# Substitutions in a nanobody directed at a carrier domain

The target is a carrier domain-containing protein from Cystobacterineae.

Target sequence: MSIEHPPITQMEQRLAGYWGELLGLQEIGRGDDFISLGGNSLLATMLANRIEDDLGIRPTMGELFNTLGEVATLCEQLVREQAEAGR

Starting nanobody, numbered sequentially along the chain: EVQLVESGGGVVQPGGSLRLSCAASGFTISSYFLYWYRQAAGIERELIARILTDGSTWYVDSVKGRFTISRDNSENTMYLQMNSLRAEDTGLYYCAALNIDPYAPDSGPYWGQGTLVTVSS

The two are predicted to dock like this:
């Protein structure tokens, strides 16, 4: 019916969409991690490309292998840092 | 034959310490991201720590300050030093490895079979 720990923030919801498309899954919780859901280095590369295309930031490969919530927090930080640098 | 083998688990009192090892064979860990997961009964497997090829680390909040992940490329082994153990740390601990090159034939993810840690008073 519903996922136990649904995405809460806008960034979490955006990333859940990307993860669902890449992994072929319909429901992604904020506590789910990319490897446990079937992610690998190729899928992480595709994820990084999608994030860069949409948000202008690029997390490192190793940083993407974490929970949805942690990756969202990282992406929020990177967007904030980019805005502060004036780029 | 790619293989990860965890060891060092056991029964320990609250407040105690354990050091887990994850020995790799069939590949060299120097080009791999390395991870520790744990799984308590009735709960999905949880990522608790990881170490990148440049040595940078991350820890889930519940273990930060108590657990230390490290790698020793000369021993081809990753470690997890667990201090100040609590009952909620009880579970099966797995290591995982993922090649930084997504096109490498041995890219992973590779998983160990797990080592049991029981923290009981």
């Amino acid at each position: 019916m519903s996922i136990e720990h649904p995405p809460i923030t806008q960034m979490e919801q955006r990333l859940a969409g990307y993860w669902g498309e890449l992994l072929g899954l319909q429901e992604i919780g904020r506590g789910d991690d990319f490897i446990s859901l079937g992610g690998n280095s190729l899928l992480a590369t595709m994820l990084a490309n999608r994030i860069e295309d949409d948000l202008g930031i690029r997390p490192t490969m190793g940083e993407l292998f974490n929970t949805l919530g942690e990756v969202a927090t990282l992406c929020e930080q990177l967007v904030r840092e980019q805005a502060e640098a004036g780029r | 034959e790619v293989q990860l083998v965890e060891s060092g688990g056991g029964v320990v009192q609250p407040g105690g310490s354990l050091r887990l090892s994850c020995a790799a064979s069939g590949f060299t860990i120097s080009s791999y991201f390395l991870y520790w997961y744990r799984q308590a009964a009735g709960i999905e497997r949880e990522l608790i720590a990881r170490i990148l090829t440049d040595g940078s680390t991350w820890y889930v909040d519940s273990v930060k300050g108590r657990f230390t992940i490290s790698r020793d490329n000369s021993e081809n082994t990753m470690y997890l030093q667990m201090n100040s153990l609590r009952a909620e740390d009880t579970g099966l601990y797995y290591c995982a490895a993922l090649n930084i090159d997504p096109y490498a034939p041995d890219s992973g993810p590779y998983w160990g079979q797990g080592t049991l840690v029981t923290v009981s008073s």

Every structure and binding outcome described here is a computed prediction rather than a measurement.

## 1. W58T

Substituting threonine for Trp58 in the binder's CDR2 lowers predicted affinity. In the parent sequence, the indole lies against target Asn66 and Glu70 and hydrogen bonds to the latter. Threonine is probably too short to do the same, although the variant cannot be placed reliably on the target.

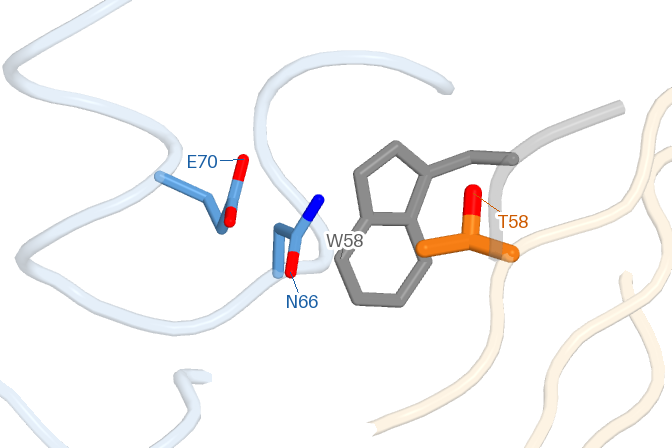
W58T beside target Asn66 and Glu70, with the old side chain in gray, the new one in orange and target residues in blue. In every panel, a dashed line is a polar contact in that particular model; some don't hold up in repeat predictions, and the text doesn't count them.

## 2. Y103R

With Y103R in CDR3, the ranking is essentially unchanged, and the parent sequence is kept. Tyr103 rests against target Leu42, whereas arginine finds no consistent partner. This hydrophobic contact therefore appears to contribute little.

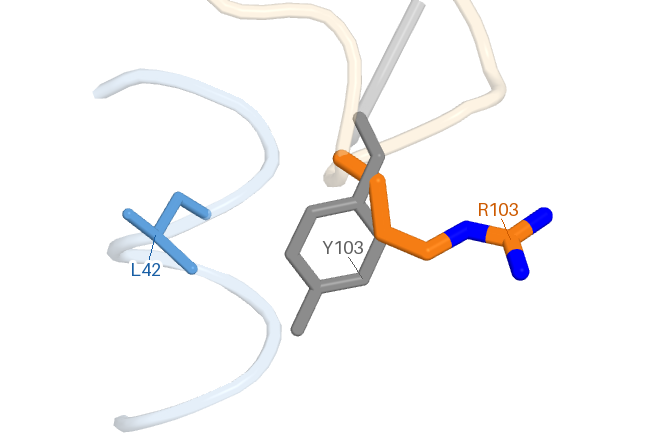
Y103R near target Leu42.

## 3. F33D

The CDR1 variant F33D is less likely to bind, by the model. Binder Phe33 covers a largely nonpolar patch formed by target Met61, Gly62 and Phe65. The variant's binding geometry is uncertain, but a short, charged aspartate would be expected to suit this surface poorly.

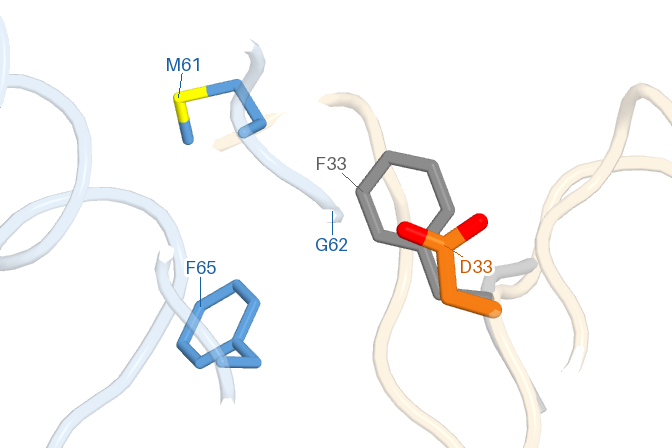
F33D with target Met61, Gly62 and Phe65.

## 4. W58N

Asparagine at binder position 58 ranks lower than tryptophan, and the model settles on no dependable arrangement of the complex. Like threonine, asparagine can form hydrogen bonds, which suggests that the indole's reach and broad face matter for engaging target Asn66 and Glu70.

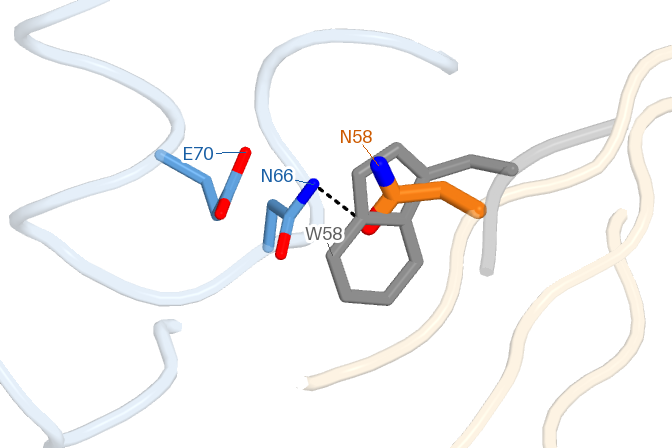
W58N beside target Asn66 and Glu70.

## 5. Y103W

Y103W leaves predicted affinity about the same and is not retained. Tryptophan preserves the contact that tyrosine makes with target Leu42. Neither enlarging the ring nor exchanging it for arginine has a clear effect, so this CDR3 position seems permissive.

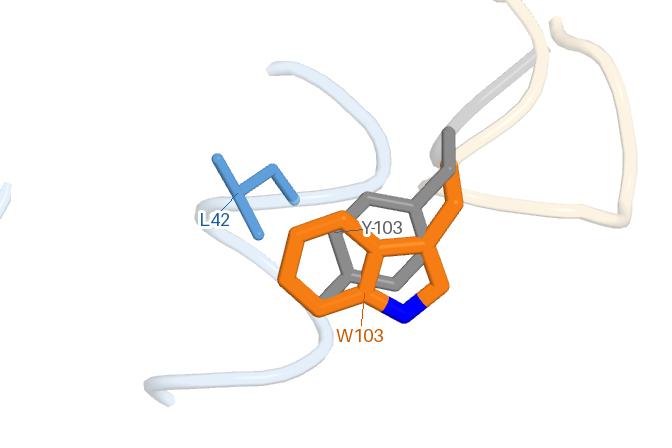
Y103W near target Leu42.

## 6. N99V

The CDR3 variant N99V is predicted to bind far better and becomes the parent sequence. Asn99 forms a backbone hydrogen bond to target Ser41, a residue that Val99 only grazes. Nearby, binder Ile100 gains a contact with target Met61, while binder Leu98 loses one with target Asn40.

These exchanges do not readily account for so large a gain. One possibility is that β-branched valine restricts the backbone and favors a loop shape suited to the target.

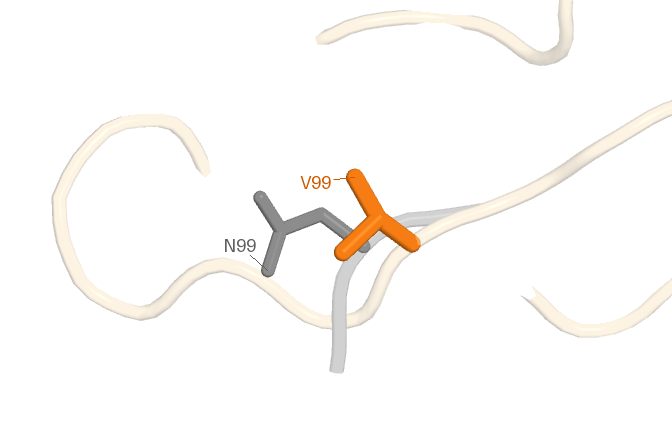
N99V, with no target residue close enough to be drawn.

## 7. Y35F

In CDR1, Y35F is computed to be favorable and is carried forward with N99V. Both rings sit against target Ile35 and Phe65, so the contacts alone do not distinguish them. Removing the hydroxyl may spare the cost of burying a polar group beside these hydrophobic side chains.

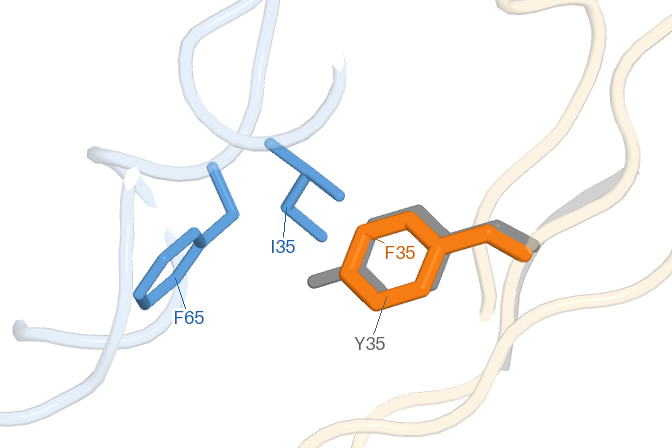
Y35F with target Ile35 and Phe65.

## 8. F33W

Predicted affinity is far lower with F33W. Binder Phe33 fits against target Met61, Gly62 and Phe65, but the tryptophan variant yields no trustworthy placement. Taken with the aspartate result, this suggests that the patch selects for size as well as nonpolar character, and that an indole is too bulky.

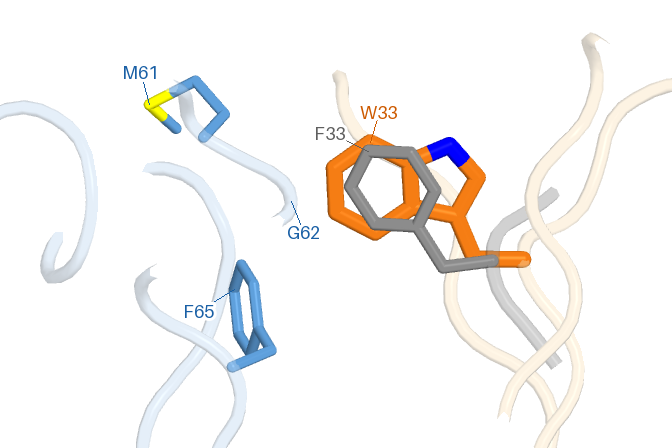
F33W with target Met61, Gly62 and Phe65.

## 9. D101S

The CDR3 variant D101S ranks about level with the parent sequence, which stays in place. The backbone hydrogen bond from Asp101 to target Ser41 gives way to a marginal contact, and binder Phe33 loses its contact with target Met61. Neither these interactions nor the negative charge appears essential in this background.

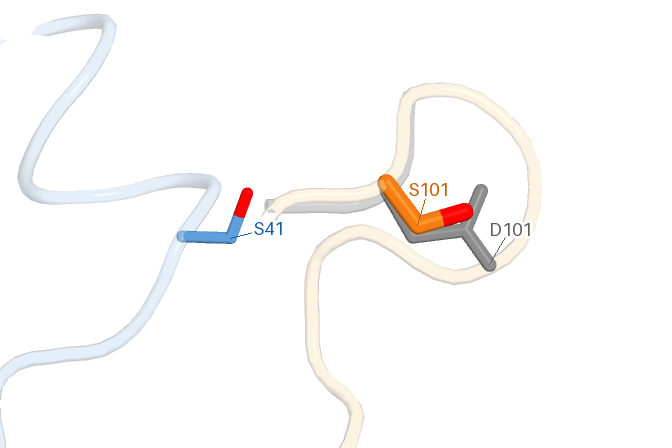
D101S near target Ser41.

## 10. L98V

L98V, also in CDR3, ranks higher and joins N99V and Y35F in the parent sequence. Valine keeps leucine's contacts with target Ile35 and Phe65 and adds one with target Asn40.

The neighboring contacts shift as well. Binder Val99 gains a backbone hydrogen bond to target Ser41, and binder Pro102 settles against target Ser41 and Leu42, while binder Ile100 draws back from target Ser41, Met61 and Phe65. The shorter side chain may let the loop seat more favorably while preserving its hydrophobic anchor.

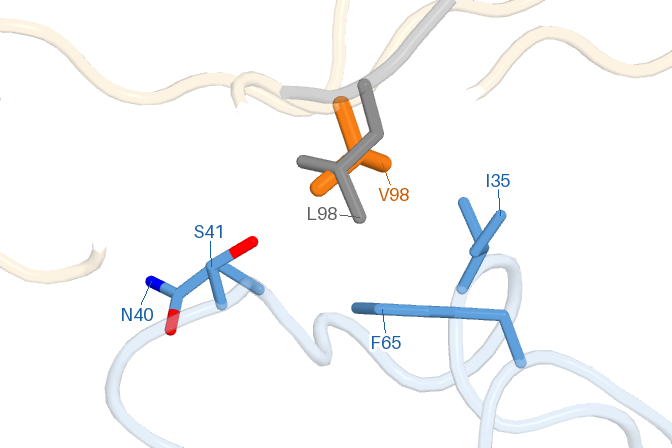
L98V among target Ile35, Asn40, Ser41 and Phe65.

## 11. R50T

The CDR2 substitution R50T is computed to be unfavorable. Arg50 hydrogen bonds to the backbone of target Gly62 and Phe65, whereas threonine merely brushes Phe65. The likely cause is loss of the long side chain that delivers hydrogen bond donors to the target's carbonyl oxygens.

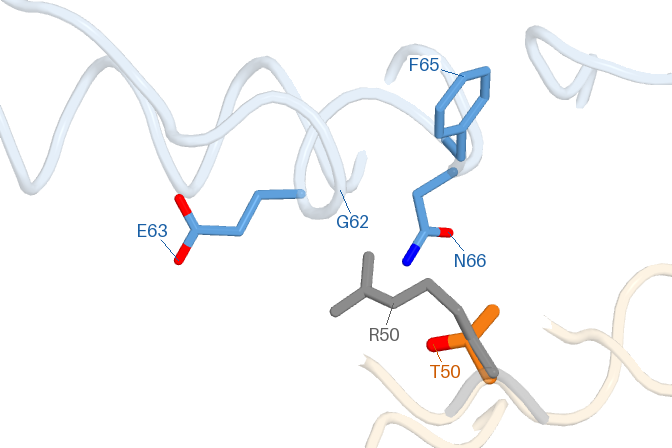
R50T with target Gly62, Glu63, Phe65 and Asn66.

## 12. I100P

I100P makes no appreciable difference to predicted affinity and is not adopted. Isoleucine and proline both make only glancing contact with target Ser41 and Met61, which may explain the tolerance at this CDR3 position. Binder Val98 loses its contact with target Asn40 at no evident cost.

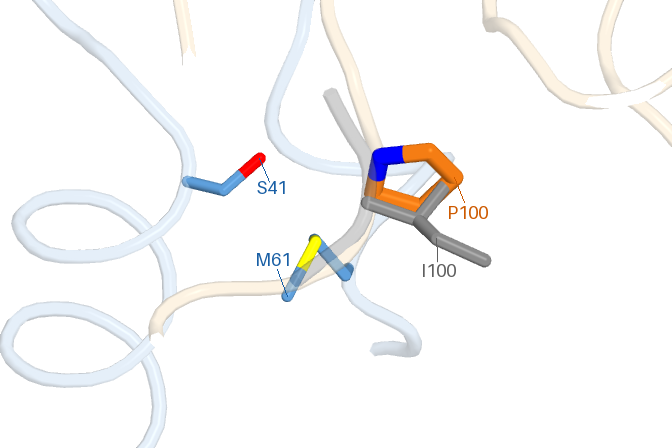
I100P near target Ser41 and Met61.

## 13. R50L

With leucine in place of Arg50, the binder is far less likely to bind, by the model. As with threonine, the hydrogen bonds to the backbone of target Gly62 and Phe65 disappear, leaving a slight contact with Phe65. Hydrophobic bulk apparently cannot replace these polar interactions, though the contacts do not show why leucine costs more than threonine.

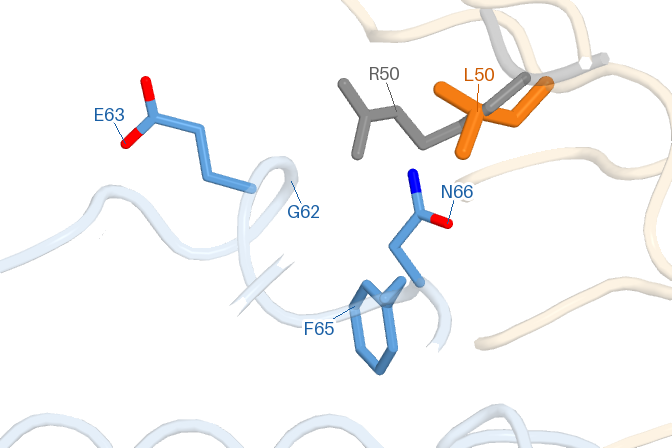
R50L with target Gly62, Glu63, Phe65 and Asn66.

## 14. P102F

The CDR3 variant P102F is predicted to bind worse. Pro102 nestles against target Ser41 and Leu42, but phenylalanine, despite its size, holds no stable contact with the target. Binder Val98 also parts from target Asn40. Proline's compact ring and constrained backbone probably help position this stretch of the loop.

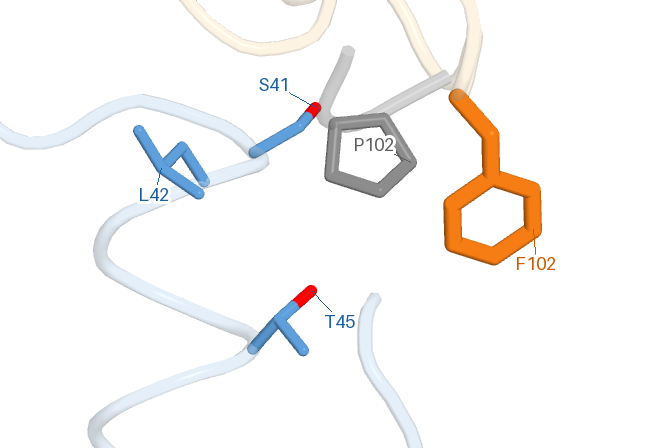
P102F near target Ser41, Leu42 and Thr45.

## 15. W58R

W58R ranks far lower than the parent sequence. Arginine might be expected to pair with target Glu70, yet it loses tryptophan's contacts with both Asn66 and Glu70 and only skims target Glu63.

Elsewhere, binder Phe33 loses target Gly62, binder Val98 trades target Phe65 for Ser41, and binder Pro109 gains target Gly38. Such scattered changes suggest that the binder shifts without the indole, and that length and complementary charge do not replace an aromatic face.

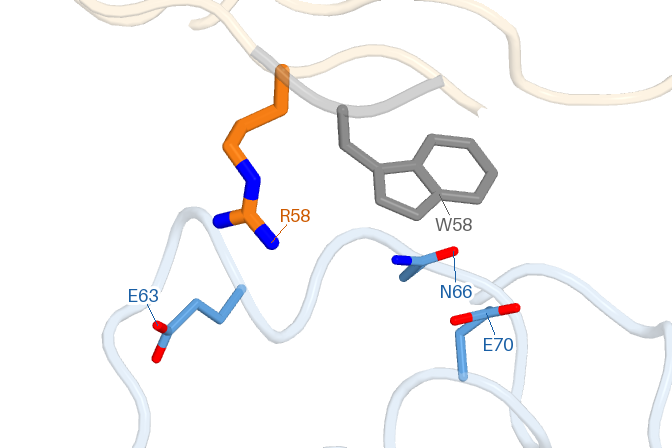
W58R with target Glu63, Asn66 and Glu70.

## 16. D101G

Glycine at binder position 101 gives a far lower predicted affinity. Both aspartate and glycine are at the edge of contact with target Ser41, but their neighbors change: binder Val98 loses target Asn40, and binder Pro102 loses target Ser41 and Leu42. Since serine is tolerated here, albeit in an earlier parent sequence, added loop flexibility is a more plausible cause than loss of charge.

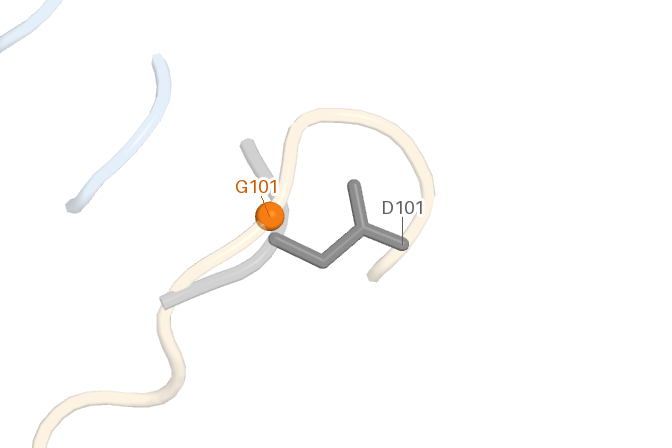
D101G, with no target residue near enough to be shown.

## The resulting design and the target's preferences

The best design combines Y35F, L98V and N99V. It is predicted to bind far better than the starting nanobody, and its interface is modelled with confidence.

Final sequence: EVQLVESGGGVVQPGGSLRLSCAASGFTISSYFLFWYRQAAGIERELIARILTDGSTWYVDSVKGRFTISRDNSENTMYLQMNSLRAEDTGLYYCAAVVIDPYAPDSGPYWGQGTLVTVSS

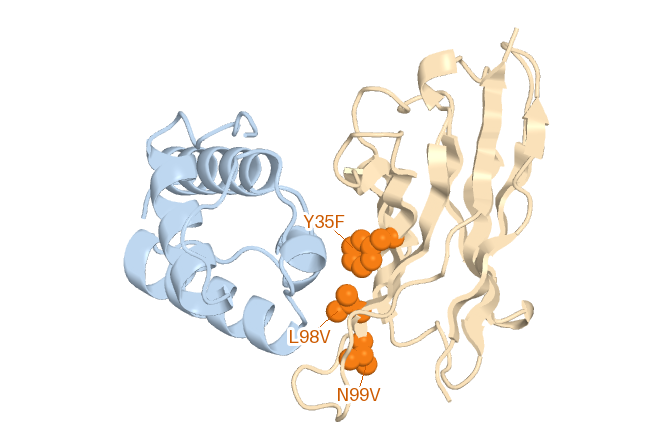
The whole final complex, with the target in pale blue, the binder in pale orange and side chains that differ from the start as orange spheres.

The predictions favor a hydrophobic center of moderate bulk around target Phe65. Binder Phe33 extends it toward target Met61 and Gly62, and binder Phe35 and Val98 toward target Ile35. Aspartate and tryptophan are both disfavored at binder position 33, while phenylalanine is preferred to tyrosine at 35 and valine to leucine at 98.

In CDR2, they favor arginine at 50, to donate hydrogen bonds to the target backbone, and tryptophan at 58, to span target Asn66 and Glu70. Every replacement tried at either position ranks lower. Binder framework residues Tyr37, Leu47 and Trp111 meet target Asp33, Asn66 and Ile35, respectively, but their importance is untested.

In CDR3, loop shape appears to matter most. Binder positions 100 and 103 tolerate the substitutions tried, but the predictions favor valine at 99, proline at 102 against target Ser41 and Leu42, and avoiding glycine at 101.